# Side-chain variants of a nanobody against a VOC domain-containing protein

The target was a VOC domain-containing protein from Hyphomicrobiales.

Target sequence: MKLRLELFVTDVQASIEFYRRVLNFQVIGQASADYTMLTNGEAAISVNKREALGHDHPLRATDGERLGLGVEIVLNVADIEGFYETIRTRGHPVSELVLQPWGLRDFRIIDPDGYYIRVTSRHRA

Starting nanobody, numbered sequentially along the chain: QLQLVESGGGLVQAGGSMRLSCAASRNIDNLWMGWHRQAPGKQRELVAKIVEDLTFYADSVKGRFTISRDNTKNTVYLQMNSLKVEDTAVYYCAARRLGGSRAYWGQGTQVTVSS

The two are predicted to dock like this:
Amino acid sequence: MKLRLELFVTDVQASIEFYRRVLNFQVIGQASADYTMLTNGEAAISVNKREALGHDHPLRATDGERLGLGVEIVLNVADIEGFYETIRTRGHPVSELVLQPWGLRDFRIIDPDGYYIRVTSRHRA
Amino acid sequence: QLQLVESGGGLVQAGGSMRLSCAASRNIDNLWMGWHRQAPGKQRELVAKIVEDLTFYADSVKGRFTISRDNTKNTVYLQMNSLKVEDTAVYYCAARRLGGSRAYWGQGTQVTVSS
Repeated sequence: MKLRLELFVTDVQASIEFYRRVLNFQVIGQASADYTMLTNGEAAISVNKREALGHDHPLRATDGERLGLGVEIVLNVADIEGFYETIRTRGHPVSELVLQPWGLRDFRIIDPDGYYIRVTSRHRA
Repeated sequence: QLQLVESGGGLVQAGGSMRLSCAASRNIDNLWMGWHRQAPGKQRELVAKIVEDLTFYADSVKGRFTISRDNTKNTVYLQMNSLKVEDTAVYYCAARRLGGSRAYWGQGTQVTVSS
């Protein structure tokens, strides 16, 4: 079983640019202004136009509401230090890279819609 | 409607310090906010950005400038230390809502660093 997250976003092109140019995701198949799928290794995220949700849809947020509350997207990478040094040069706000009490290093970044992302080193198997 | 008003600019000698302020007409909790600058005859360039406690700084100012925010005053600050003549520019506050595509700009405040 593999996980894919579908994110409902205000501006699909802005989301594509963020995941591609800041987090090194690649577009899979055809990019669309309504829906685009992106991957980086085993991580799969699709971005879907929030306005396509019907007014009664349980995921339909009101205008101005921050999206993704109650969810943290955790991205697991092999070389956290190298990835962090690359990401912090790309014009997008990031936290410091911090060693956590559970022995892993992570940093935080927020996507254009407010989806909260934590990028972390891997557990040793 | 979001309005941004910059203040704190003026004349300062090289090596000096100055703090710019940007007051927003609305709550800033869910805003990307930042500072850009434009020197005469140059393109406008990003100086610093902040969202929540996450920050970005241009290489030319890293270590000398600090962006911060006070949500209770709906205000973002740019603390500028060790100022150089090259920092002379009009400084603009900019904001964008999380999940929004429209950028809002202040009218700018002049910073002049004399040797």

All structures and binding effects described here were computed, and none was measured.

## Trial 1: Asn30Glu and Gly99Lys

Asn30Glu in CDR1 and Gly99Lys in CDR3 gave a far poorer predicted binder than the starting design, which remained the incumbent. Asn30 had rested against target Arg66, while the Gly99 backbone had formed hydrogen bonds to target Thr10 and Pro112. The variant could not be placed reliably on the target, so its contacts were unknown. Glycine allows close approaches and unusual backbone angles that lysine may have prevented, but the effects of the two mutations were not separated.

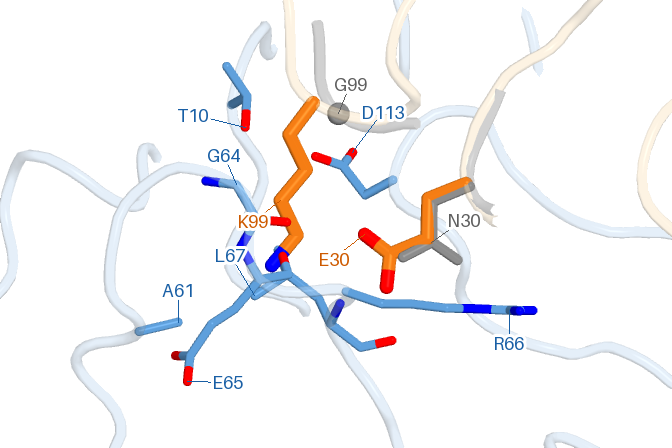
Gly99Lys and Asn30Glu laid onto the earlier design's pose near target Thr10, Arg66 and Asp113, with old side chains gray, new ones orange and target residues blue. Here and below, any dashes link polar atoms that lie close in one sampled model; the discussion ignores those that don't recur across predictions.

## Trial 2: Asp53Glu and Arg96Lys

With Asp53Glu in CDR2 and Arg96Lys in CDR3, the design ranked higher and became the incumbent. Asp53 had formed a salt bridge with target Arg108, and Arg96 had grazed target Pro112. Both replacements preserved the charge, but neither held a lasting contact with the target. The contacts therefore did not explain the gain.

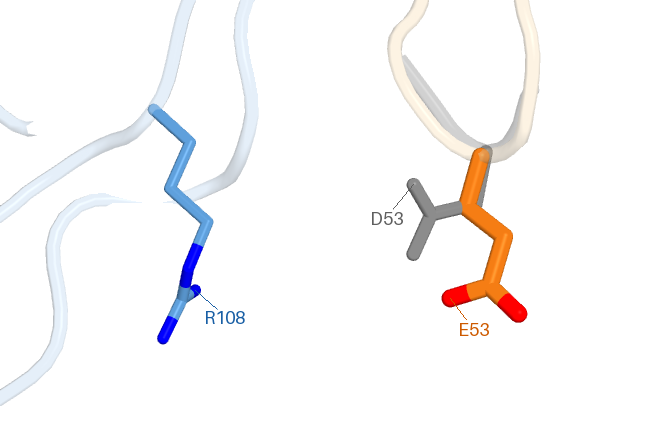
Asp53Glu beside target Arg108.

## Trial 3: Trp32Phe

Trp32Phe in CDR1 produced a better predicted binder and was carried forward. Tryptophan had lain against target His92, Pro93 and Ile110. Phenylalanine kept the first two and exchanged Ile110 for Pro112, while binder Phe56 lost its contact with target Pro93. As the only mutation, Trp32Phe accounted for the gain, perhaps because a smaller aromatic ring fitted more comfortably against the two prolines.

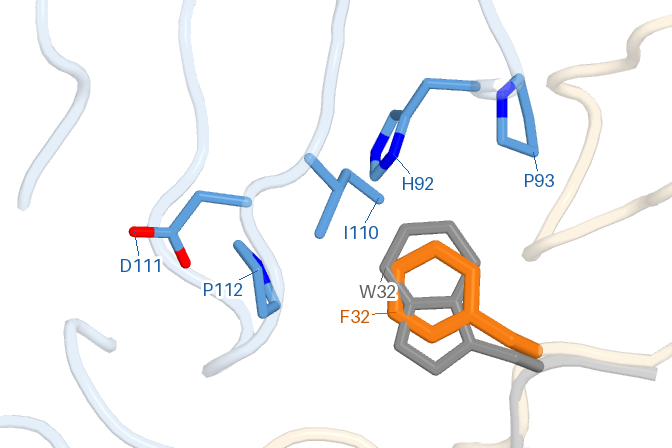
Trp32Phe with target His92, Pro93, Ile110 and Pro112.

## Trial 4: Asn30His and Leu54Asn

The variant carrying Asn30His in CDR1 and Leu54Asn in CDR2 ranked far lower and was dropped. Position 30 only brushed target Arg66 with either residue. Leu54, however, had nestled between two stretches of the target, Pro93 to Ser95 and Arg108 to Ile110. Asparagine stayed on the first stretch and hydrogen-bonded to the backbone of target Ser95 and Arg108, but lost Ile109 and Ile110. The new bonds probably could not repay the lost hydrophobic packing, although His30 may also have contributed.

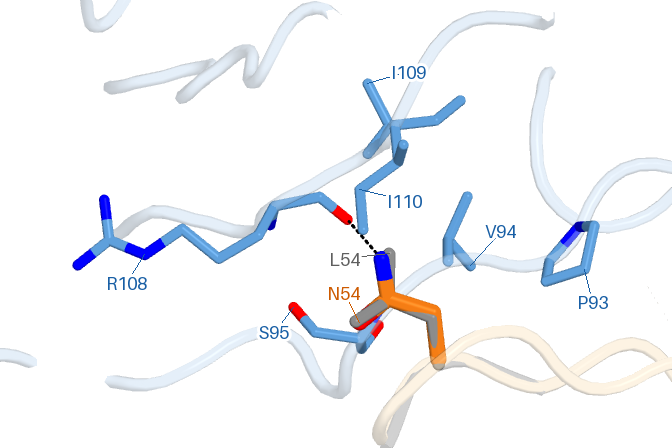
Leu54Asn among target Pro93 to Ser95 and Arg108 to Ile110.

## Trial 5: Val51Ala and Leu98Phe

Val51Ala in CDR2 and Leu98Phe in CDR3 left the ranking about the same, so the incumbent stayed. Alanine kept valine's contact with target Pro93 but no longer reached Ile110. Phe98 retained leucine's contacts with target Arg66 and Gly114 and added Ile110 and Asp113, and binder Asn30 gained a hydrogen bond to target Arg66. A loss at one position may have offset a gain at the other, or both mutations may have been neutral.

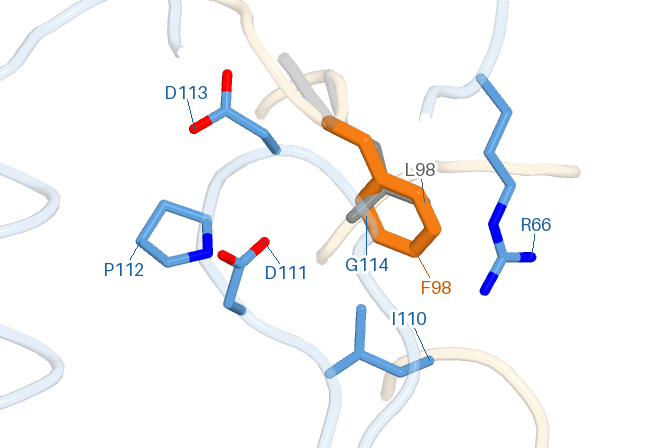
Leu98Phe near target Arg66, Ile110, Asp113 and Gly114.

## Trial 6: Ser101His

Ser101His in CDR3 yielded a comparable predicted binder and was not kept. Serine had made no persistent contact, whereas the larger histidine reached target Thr10. Touching more of the target was evidently not enough in itself to improve the design.

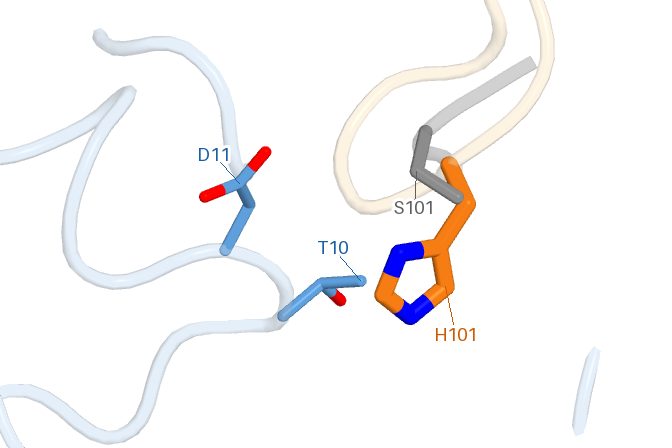
Ser101His beside target Thr10 and Asp11.

## Trial 7: Lys49Arg, Thr55Tyr, Arg97Lys and Leu98Ile

A design combining Lys49Arg and Thr55Tyr in CDR2 with Arg97Lys and Leu98Ile in CDR3 ranked about level with the incumbent and did not replace it. Like lysine, Arg49 lay against target Pro93 and hydrogen-bonded to the backbone of Gly91. Tyr55 preserved the backbone hydrogen bond with target Val94, and Lys97 still skimmed target Pro112. Only position 98 changed partners, moving from target Arg66 and Gly114 to Asp113. The set may have been tolerated because it conserved both positive charges, the backbone bond and a hydrophobic residue at 98.

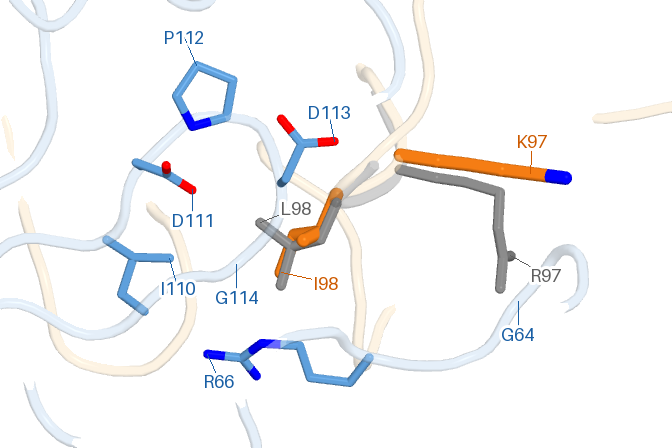
Leu98Ile and Arg97Lys with target Arg66, Pro112, Asp113 and Gly114.

## Trial 8: Leu98Asn

On its own, Leu98Asn in CDR3 made the nanobody a far poorer predicted binder, and leucine was retained. Asparagine gave up the packing against target Arg66 and Gly114, settling on Asp113 and hydrogen-bonding to its backbone. Isoleucine had made a similar change of partners in trial 7 without an overall penalty, so those lost contacts were an incomplete explanation. More likely, position 98 needed hydrophobic character, which leucine, phenylalanine and isoleucine shared.

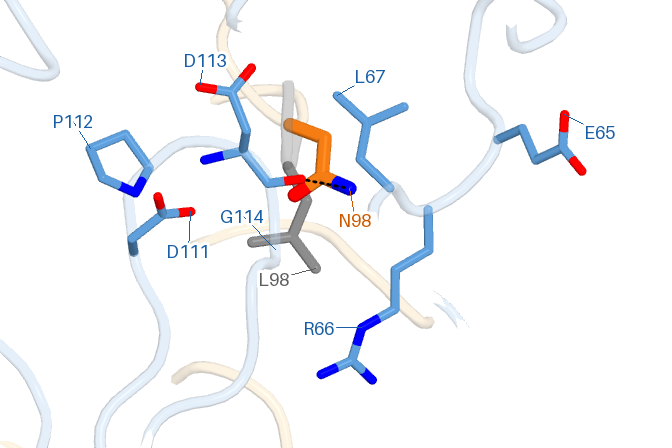
Leu98Asn near target Arg66, Asp113 and Gly114.

## Trial 9: Phe32His and Lys49Ile

Phe32His in CDR1 together with Lys49Ile in CDR2 ranked far lower, leaving the incumbent in place. Where Phe32 had covered target His92, Pro93 and Pro112, the more polar histidine found no stable contact. Ile49 still touched target Pro93, but its side chain could not donate lysine's hydrogen bond to the Gly91 backbone. A new contact between binder Leu98 and target Ile110 did not compensate. The lost ring packing was a plausible cause, though either mutation could have contributed.

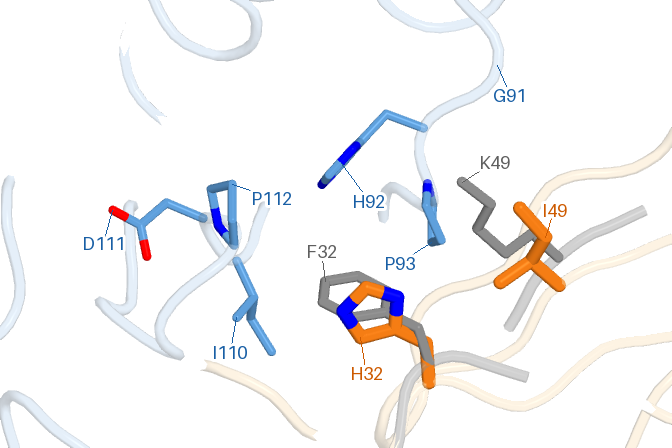
Phe32His and Lys49Ile with target Gly91, His92, Pro93 and Pro112.

## Trial 10: Thr55Asn

The ranking was essentially unchanged by Thr55Asn in CDR2, and threonine stayed. Both residues made the same backbone-to-backbone hydrogen bond with target Val94, as tyrosine had in trial 7. Because this interaction used only main-chain atoms, the side chain appeared to matter little.

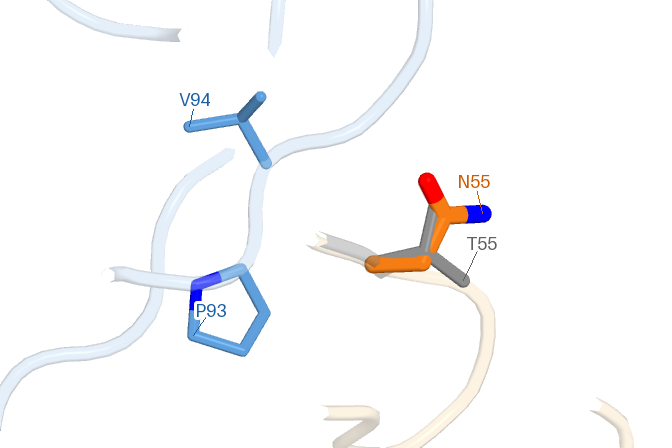
Thr55Asn beside target Pro93 and Val94.

## Trial 11: Phe56Leu and Arg97Lys

Pairing Phe56Leu in CDR2 with Arg97Lys in CDR3 resulted in a much poorer predicted binder, which was set aside. Phe56 had spread across target Arg88, Thr89, Gly91 and His92, where a helix gave way to a loop. Leucine touched only the loop, at Gly91, His92 and Pro93, and binder Lys49 lost its hydrogen bond to target Gly91. Position 97 also lost its faint contact with target Pro112. Since Arg97Lys had been tolerated in trial 7, removal of the aromatic ring was the likelier cause.

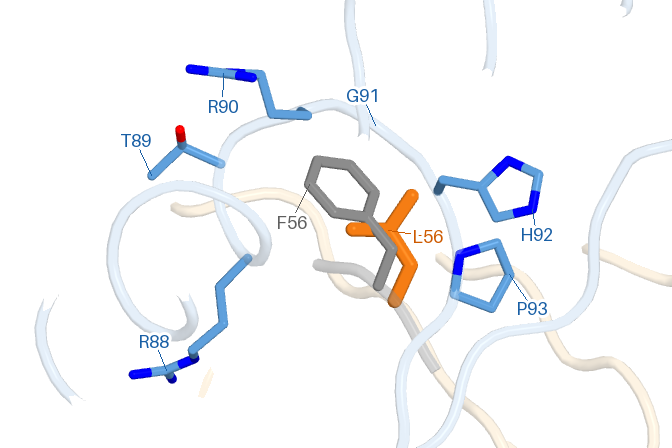
Phe56Leu against target Arg88 to Pro93.

## Trial 12: Asn30Asp, Phe32Tyr, Phe56Ile and Gly99Leu

With Asn30Asp and Phe32Tyr in CDR1, Phe56Ile in CDR2 and Gly99Leu in CDR3, the design ranked far lower and was discarded. The prediction gave no trustworthy arrangement of the complex. In the incumbent, Asn30 had only grazed target Arg66, but both phenylalanines had supplied packing, and Gly99 had hydrogen-bonded to target Thr10 and Pro112. Both variants that replaced Gly99 lacked a reliable pose, which suggested a need for glycine without isolating it.

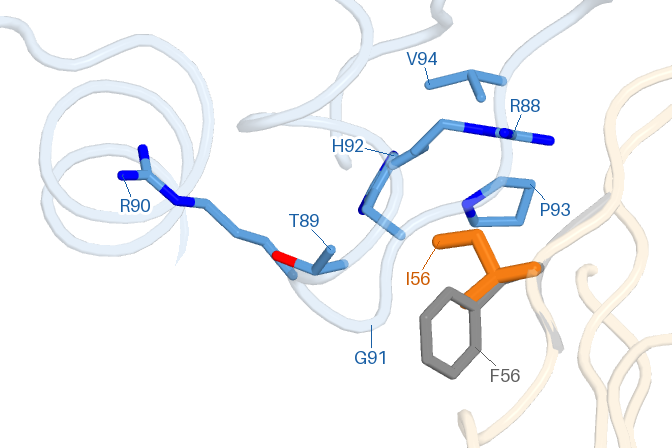
Phe56Ile laid onto the earlier design's pose, with target Arg88 to Val94.

## Trial 13: Leu31Tyr, Glu53Asp, Ser101Arg and Ala103Glu

Leu31Tyr in CDR1, Glu53Asp in CDR2, and Ser101Arg and Ala103Glu in CDR3 made a better predicted binder, and all four passed into the new incumbent. Positions 31, 53 and 103 had no lasting target contact before or after, so restoring Asp53 did not restore its original salt bridge. Arg101, unlike serine, lay against target Thr10 and formed a salt bridge with target Glu51.

Histidine had reached Thr10 without benefit in trial 6, making the charge pair a plausible source of the gain, though no variant tested it alone. The design improved even though binder Lys49 lost its hydrogen bond to target Gly91, which suggested that this bond was dispensable.

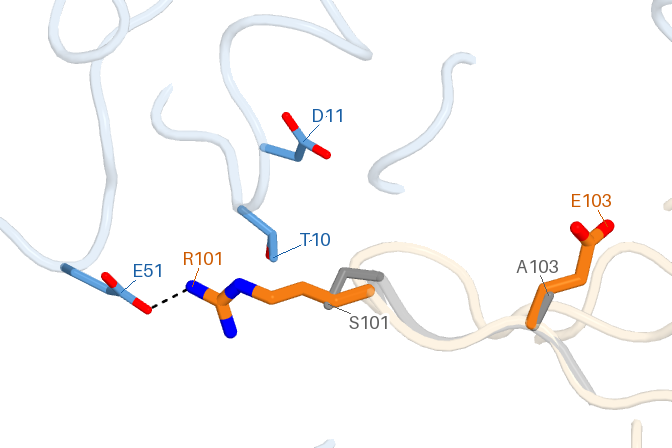
Ser101Arg and Ala103Glu with target Thr10, Asp11 and Glu51.

## Trial 14: Arg97Asp

Arg97Asp in CDR3 ranked lower than the incumbent and was not adopted. Arginine had made glancing contacts with target Gly64 and Pro112, and aspartate kept only the latter. Binder Lys49 regained its hydrogen bond to target Gly91. These small shifts did not readily explain the decline, which may instead have reflected the reversal of charge at the edge of the interface.

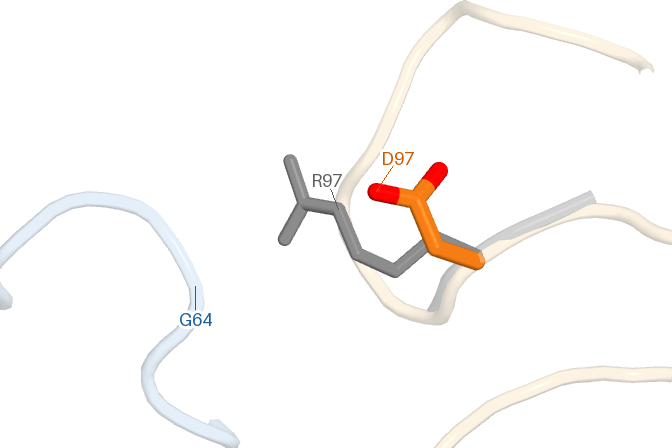
Arg97Asp near target Gly64.

## Trial 15: Asn30Asp and Arg97Lys

Asn30Asp in CDR1 and Arg97Lys in CDR3 gave a roughly equivalent predicted binder, so the incumbent stood. Asp30 turned a marginal contact with target Arg66 into a salt bridge. Lys97 sat more firmly on target Gly64 than arginine had, but left Pro112. The new charge pair brought no evident net gain, possibly because its attraction was offset by the cost of removing water from the charged groups.

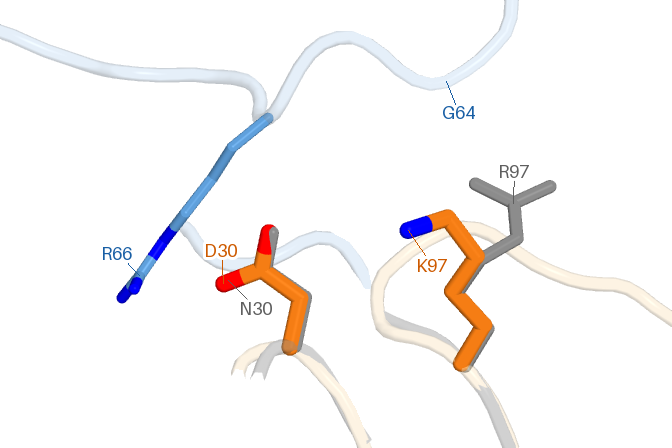
Arg97Lys and Asn30Asp with target Gly64 and Arg66.

## Trial 16: Phe56Arg

The single mutation Phe56Arg in CDR2 ranked far lower, and phenylalanine was kept. The ring had rested on target Thr89 and Gly91. Arginine retained both, added target His92 and Pro93, and hydrogen-bonded to the backbone of target Arg88, while Leu46 in the binder's framework lost contact with target Gly91. Wider contact thus did not mean a better fit. Together with the leucine and isoleucine variants, this result suggested that the site preferred a flat aromatic ring.

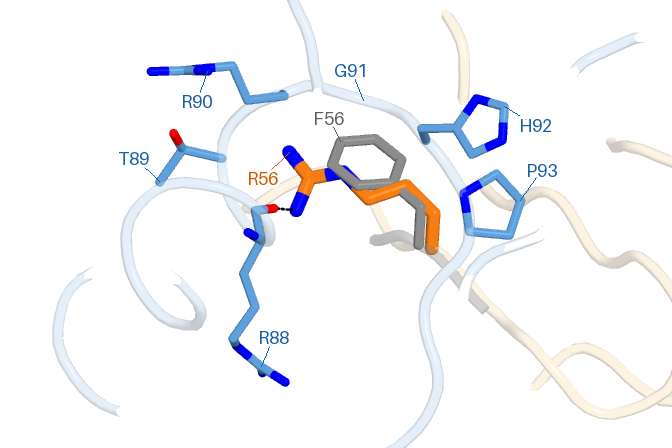
Phe56Arg against target Arg88 to Pro93.

## The final design

The best design overall came from trial 13. It was a far better predicted binder than the start, and its interface was modelled with confidence. It carried Leu31Tyr, Trp32Phe, Arg96Lys, Ser101Arg and Ala103Glu, position 53 having returned to aspartate.

Final sequence: QLQLVESGGGLVQAGGSMRLSCAASRNIDNYFMGWHRQAPGKQRELVAKIVEDLTFYADSVKGRFTISRDNTKNTVYLQMNSLKVEDTAVYYCAAKRLGGRREYWGQGTQVTVSS

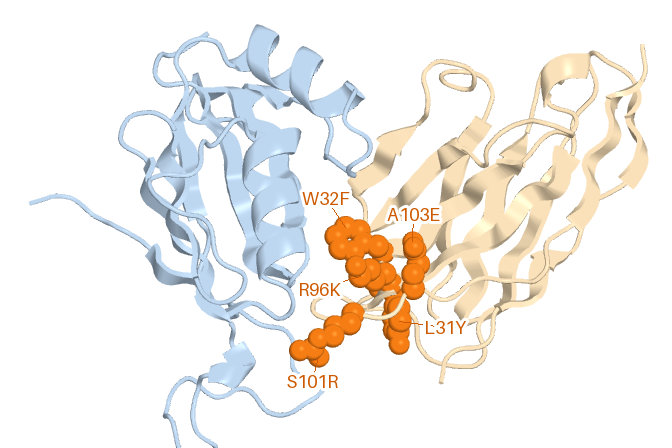
The whole final complex, with the target pale blue, the binder pale orange and side chains that differ from the start shown as orange spheres.

## What this target wants from a binder

The predictions favored hydrophobic packing around target Gly91 to Ser95 and Arg108 to Gly114. On the binder, that meant phenylalanine over tryptophan at 32, phenylalanine at 56, a hydrophobic residue at 98 and probably leucine at 54. Backbone hydrogen bonds came from position 55, which tolerated varied side chains, and from Gly99, which appeared best left as glycine.

Among charged residues, the predictions favored a positive side chain at 97 and a design with Arg101 facing target Glu51. Binder Glu52 also paired with target Arg66, but was never varied.

They disfavored asparagine at 98, arginine at 56 and aspartate at 97, each tested alone. Less certainly, combined mutations argued against histidine at 32, asparagine at 54, aliphatic residues at 56 and bulky residues at 99. Added hydrogen bonds did not rescue predicted binding when they came at the expense of a hydrophobic side chain at 54, 56 or 98.